Substitutions in a nanobody designed against a LuxR family regulator

The target was a LuxR family transcriptional regulator from Actinomycetes, possibly a single domain of it.

Target sequence: MTTPPTAPLLSRQDLTLLSLIAGGLQLDVVARRLGVSERTLRRRVRRVCDRIGVIAPIEAVVWAVRRGLI

Starting nanobody, numbered sequentially along its chain: QVQLVETGGGLVQAGGSLRLSCAASGRTFSKYNMAWFRQAPGTEREFVALILSDGSTYYADSVKGRFVISRDNDKNMAYLQMNSLKSEDTAIYYCGAVRYLVRDYYDDEEVYAYWGQGTQVTVSS

Predicted structure:
Amino acid sequence: MTTPPTAPLLSRQDLTLLSLIAGGLQLDVVARRLGVSERTLRRRVRRVCDRIGVIAPIEAVVWAVRRGLI
Amino acid sequence: QVQLVETGGGLVQAGGSLRLSCAASGRTFSKYNMAWFRQAPGTEREFVALILSDGSTYYADSVKGRFVISRDNDKNMAYLQMNSLKSEDTAIYYCGAVRYLVRDYYDDEEVYAYWGQGTQVTVSS
């Protein structure tokens, strides 16, 4: 039995994080943009990678690009 | 890094026209997606128009048919031609840019990486 459209695997905030990193913004700039510490940002990146089953942040960027999400 | 500077704002009578320009620094302007947002006092920035690196355009319903976004990659410029201006168009207009656009949220200011300082547009009745 299917439910209403399933929530996206990555949130808007997750995709924005990947987008900014892929575009070359420094991590401290990204963290400041999101209102978090750089340590918190690195944890979010790790969580994104874990959620989609990849190890390195570049793999997450590729994953999102291939799906047309970014 | 990309730096953006908006020009062309000013005072204009209702029904009039105005053209805004966004000058971008950097070698790779042609790879960037460019957008205009606007902000009236006491509100959040509101999406106005988007032009993708491939030239495709998108508009907020409130400006569709009146505003035209364009770009000139040779000059590192984006433009917003505003026609049939109304008092509700009064705002500070901001140029934004991002290389990898979060496709489903293009109207959300959070998905843009770089911003200019804005240019004031005031439409008098």

Every structure here, and every gain or loss in binding, was computed rather than measured.

1. The first variant carried V111D, in the binder's CDR3 loop, and predicted binding was greatly diminished relative to the starting design, our baseline. The valine had only grazed target T16 and S19, and with aspartate no reliable binding pose emerged. A charge may be hard to accommodate so close to that helix.

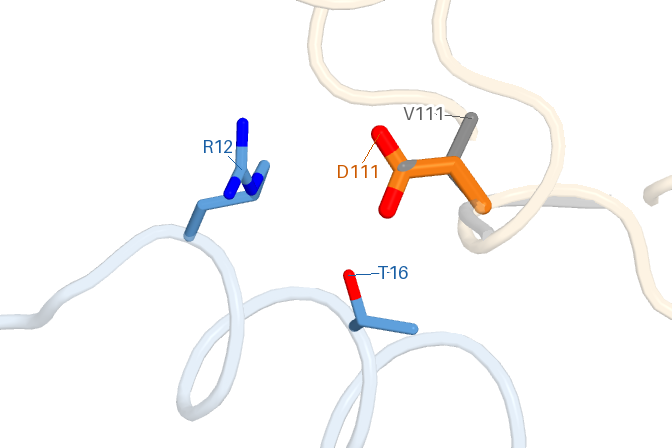
V111D laid onto the earlier pose near target R12 and T16, with the old side chain gray, the new one orange and target residues blue. The close-ups each come from a single predicted structure, whose polar contacts are dashed; the text follows the consensus of the predictions, so the two can differ.

2. Together, L101F and V102P in CDR3 left the binder's modelled hold far looser than the baseline's. Binder L101 had brushed target L69 and I70, while V102 had rested against target L15 and T16. The variant could not be placed with confidence, and this pair alone could not separate the effects of added bulk and a constrained backbone.

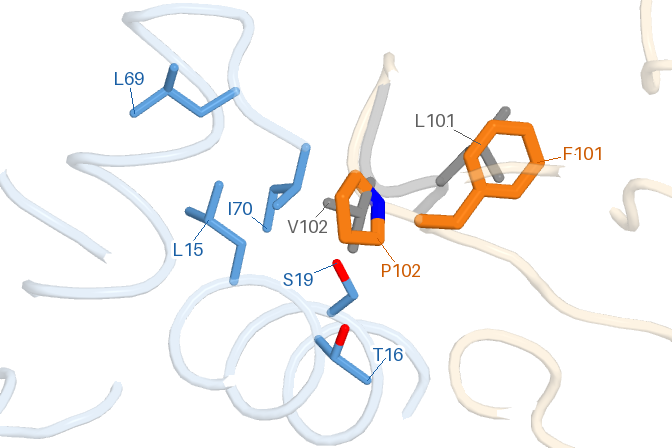
L101F and V102P with target L15, T16, S19, L69 and I70.

3. Y100F and D108H, both in CDR3, made the nanobody a better predicted binder, and this variant became the baseline. Without its hydroxyl, binder residue 100 kept its backbone hydrogen bond to target S19 and its packing against A22 and G23, but no longer packed against S19 or I70. Binder residue 108 exchanged a salt bridge with target R12 for a hydrogen bond, and binder E110 settled against that arginine. Neither substitution could be credited separately.

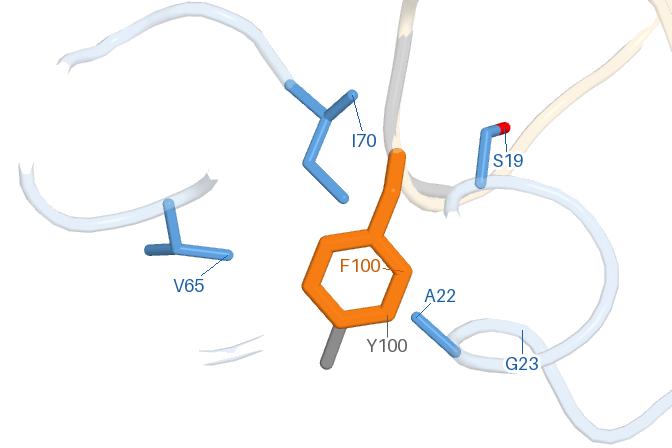
Y100F with target S19, A22, G23, V65 and I70.

4. With V111D included, the binder was expected to fall far short of the new baseline. Once again, a light touch on target T16 and S19 gave way to an uncertain pose, suggesting that even a peripheral position can restrict side chain chemistry.

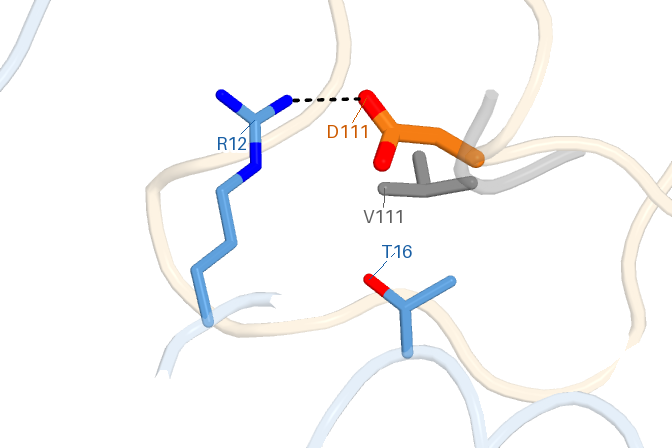
V111D with target R12 and T16.

5. Swapped into the baseline alone, V102P impaired predicted binding. Proline kept the valine's contact with target L15 and added one with S19, so the contacts did not explain the loss. Its ring restricts the backbone and removes an amide hydrogen, which may have suited this loop poorly.

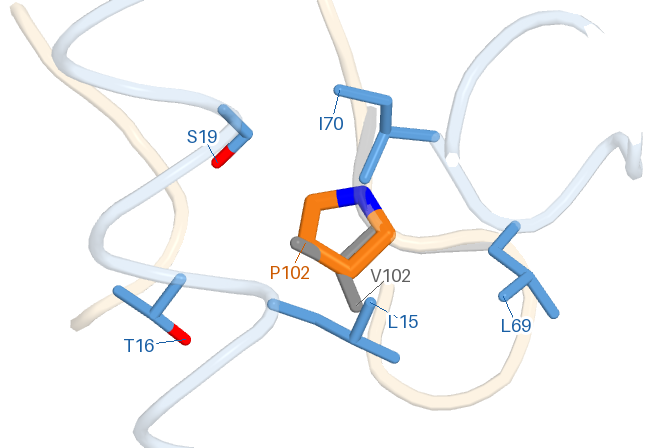
V102P with target L15, T16, S19, L69 and I70.

6. The next variant carried V102L, and computed binding dropped sharply. Where valine had lain against target L15, leucine yielded no convincing complex. Both are hydrophobic, so the likely difficulty was shape: leucine reaches farther and branches farther from the backbone.

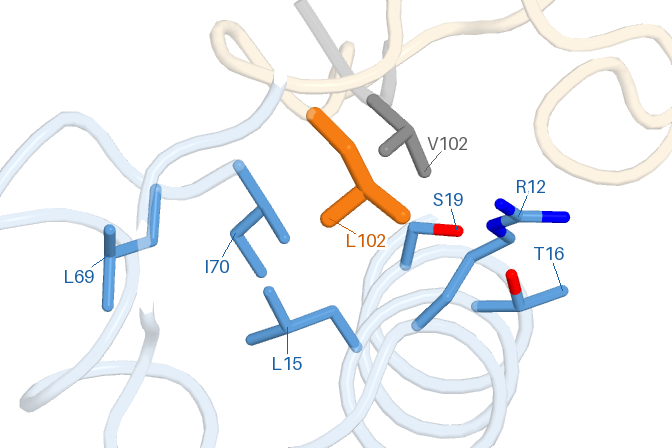
V102L with nearby target residues including L15, T16 and S19.

7. L101F and V102P, tried on this baseline, left the predicted grip much looser. Light contact with target L69 and I70 and packing against L15 gave way to no dependable pose. Because proline alone had cost less, the bulky phenylalanine probably added to the damage, at least in this combination.

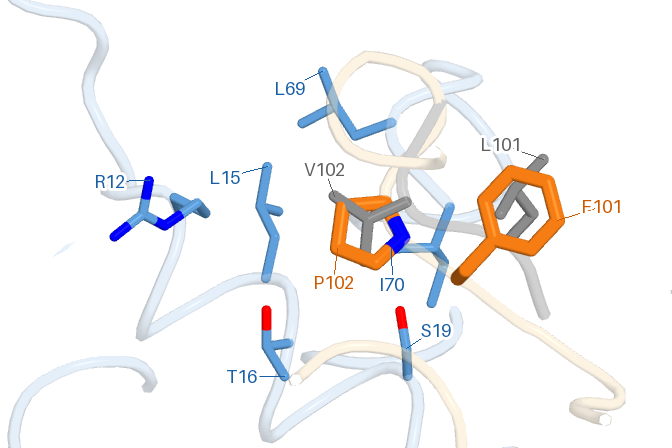
L101F and V102P with target residues including L15, L69 and I70.

8. E110W, in CDR3, made the nanobody bind far worse in the prediction. The glutamate had packed against target R12 and formed a salt bridge with it, whereas the tryptophan variant had no well-defined placement. Losing the negative charge, adding a large ring, or both could have been responsible.

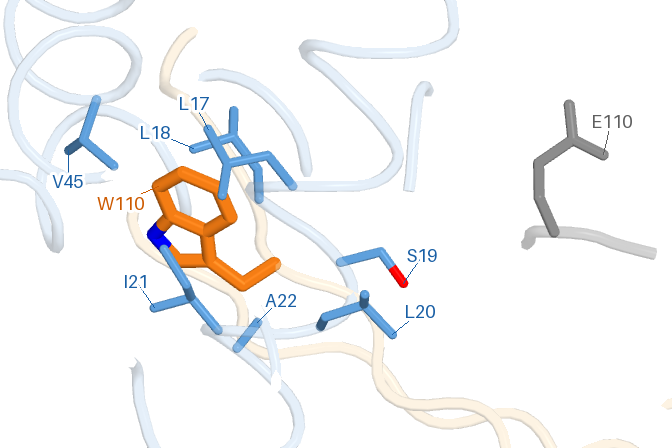
E110W laid onto the earlier pose, with target L17 through A22 and V45.

9. With R103S in CDR3, the binder was predicted to underperform the baseline by a wide margin. The arginine had lain against target L69, their backbones joined by a hydrogen bond, and serine gave no trustworthy pose. Serine has the same backbone groups, so the long side chain may have helped to hold that pairing in place.

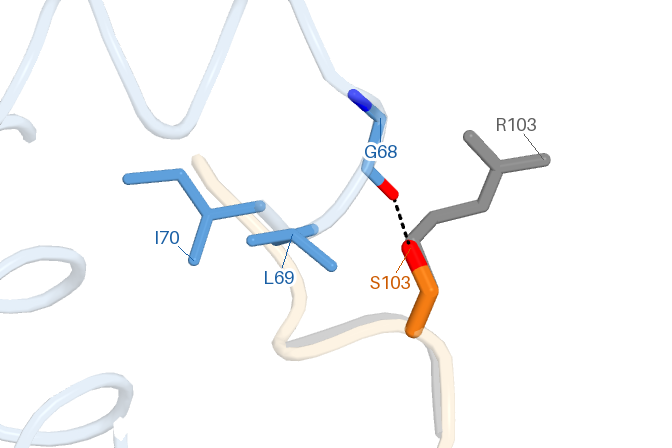
R103S with target G68, L69 and I70.

10. Introduced together, V102P and E110V severely impaired modelled binding. Proline again met target L15 and S19, but valine at binder position 110 gave up the packing and salt bridge with target R12 and merely skimmed the surface. Binder H108 also lost hold of R12, and binder F100 lost its hydrogen bond to target S19, although binder V111 gained contact with target T16. The drop exceeded that of proline alone, which suggested that the glutamate mattered.

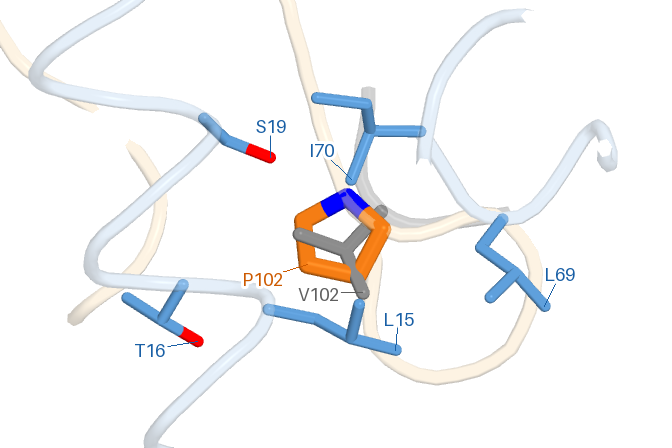
V102P with target L15, T16, S19, L69 and I70.

11. This variant combined V98N and R99F in CDR3; predicted binding was enhanced, and both were carried forward. The old residues had scarcely reached the target. Now asparagine hydrogen-bonded to the backbone of target S19, and phenylalanine lay against target G23, where the absence of a side chain plausibly left room for a ring. Binder F100 shifted from target S19 and G23 toward V65, binder E110 and V111 packed against target T16, and binder H108 lost its hydrogen bond to target R12. The gain belonged to the pair.

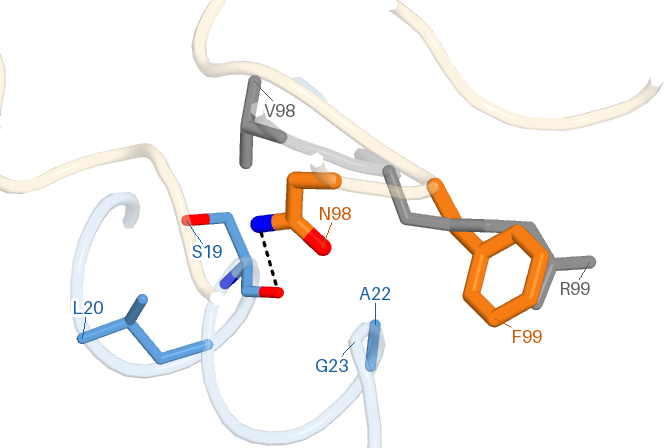
V98N and R99F with target S19, L20, A22 and G23.

12. Y32L, in CDR1, left the computed hold tighter and joined the baseline. Neither tyrosine nor leucine made a lasting contact with the target, so the interface offered no explanation. An indirect effect on the neighbouring CDR3 was one possibility.

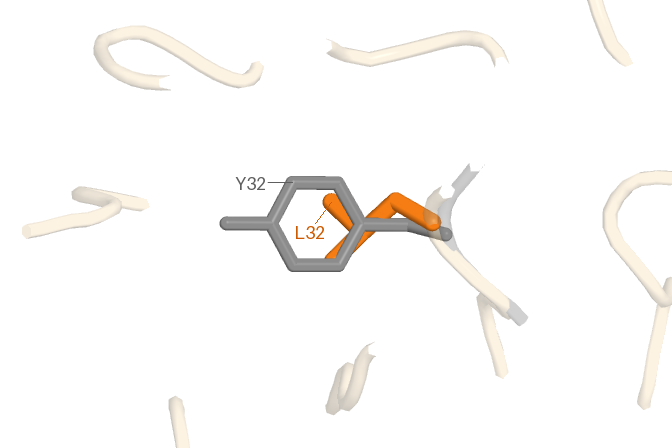
Y32L, with no target residue close enough to be drawn.

13. V102E made the nanobody a much poorer predicted binder. Valine had packed against target L15, while glutamate produced no credible pose. A longer, charged side chain was probably a poor partner for that hydrophobic leucine.

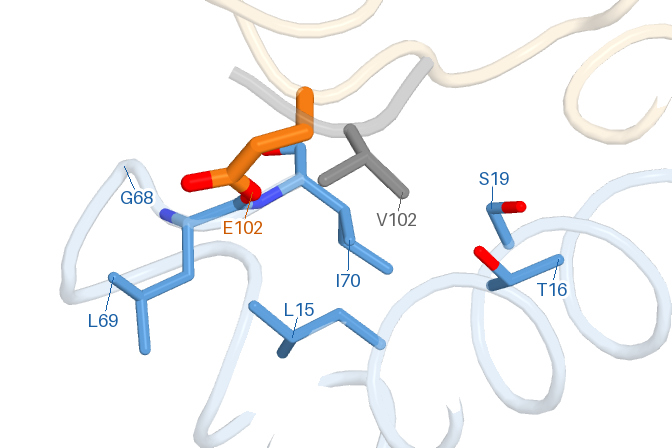
V102E laid onto the earlier pose, with target residues including L15, T16 and S19.

14. With R103N and Y105I in CDR3, the binder was expected to underperform the baseline. Asparagine kept a hydrogen bond to the backbone of target G68, but lost both the packing and the backbone pairing with L69. Isoleucine leaned on target R12 as tyrosine had, and binder D104 gained a salt bridge there. The lost L69 contacts were a plausible cause, though neither substitution was tested alone.

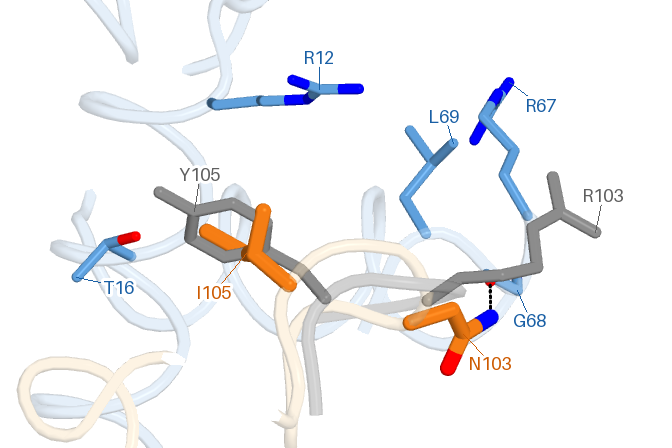
R103N and Y105I with target R12, T16, R67, G68 and L69.

15. Swapped into the baseline, N98I greatly impaired predicted binding. Isoleucine packed against target S19, but its hydrocarbon side chain could not replace asparagine's hydrogen bond to the backbone. Binder E110 and Y114 also lost their packing against target T16 and G23, respectively. That polar link appeared to help seat the surrounding loop.

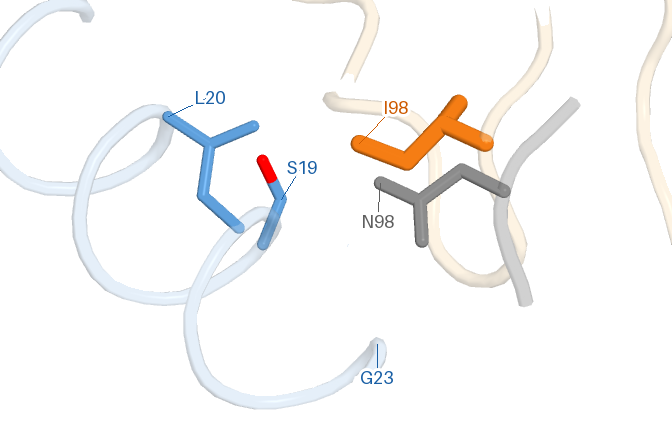
N98I with target S19, L20 and G23.

16. In the variant with V102F and A113V, both in CDR3, modelled binding was greatly diminished. Binder V102 had contacted target L15, and binder A113 had rested on target L25 while its backbone hydrogen-bonded to target R33. With both side chains enlarged, no reliable pose remained, and crowding at either site could have been the reason.

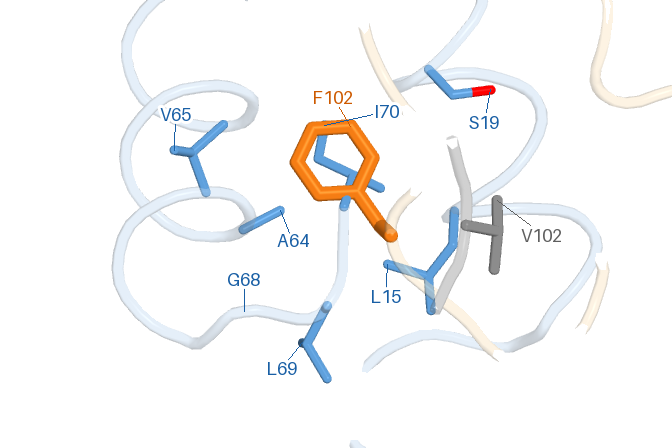
V102F laid onto the earlier pose, with target residues including L15, S19 and V65.

The best design overall was variant 12, carrying Y32L, V98N, R99F, Y100F and D108H. It was predicted to bind far better than the start, with moderate confidence in its modelled interface.

Final sequence: QVQLVETGGGLVQAGGSLRLSCAASGRTFSKLNMAWFRQAPGTEREFVALILSDGSTYYADSVKGRFVISRDNDKNMAYLQMNSLKSEDTAIYYCGANFFLVRDYYDHEEVYAYWGQGTQVTVSS

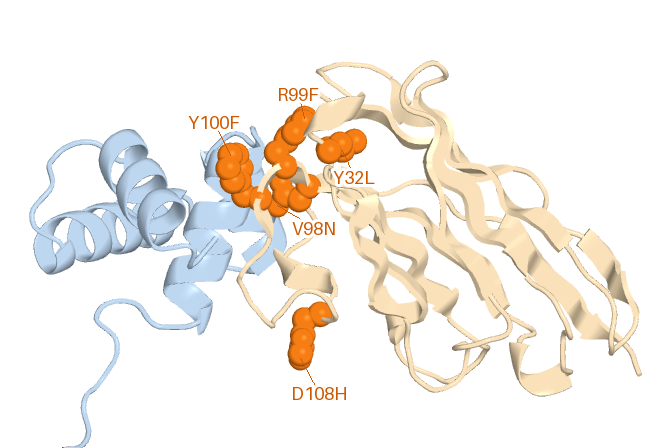
The whole final complex, with the target pale blue, the binder pale orange and side chains that differ from the start as orange spheres.

For this target, the predictions favored an interface carried by CDR3. They favored a hydrogen-bonding asparagine at binder position 98, facing the backbone of target S19, and a compact, hydrophobic valine at 102, against target L15. Phenylalanines at binder positions 99 and 100 covered target G23, A22, V65 and I70, though each arrived with another substitution. A long arginine at binder position 103 suited target G68 and L69, and glutamate at 110 was preferred to tryptophan or valine. Binder Y105 rested on target R12, while binder residues 112 to 114 supplied hydrogen bonds and packing around target G23, L25 and R33. Away from the interface, leucine was favored over tyrosine at binder position 32.

The changes to avoid in the binder, on these predictions, were proline or a larger or charged residue at 102, aspartate at 111, isoleucine at 98, a short side chain at 103 and, less certainly, added bulk at 101.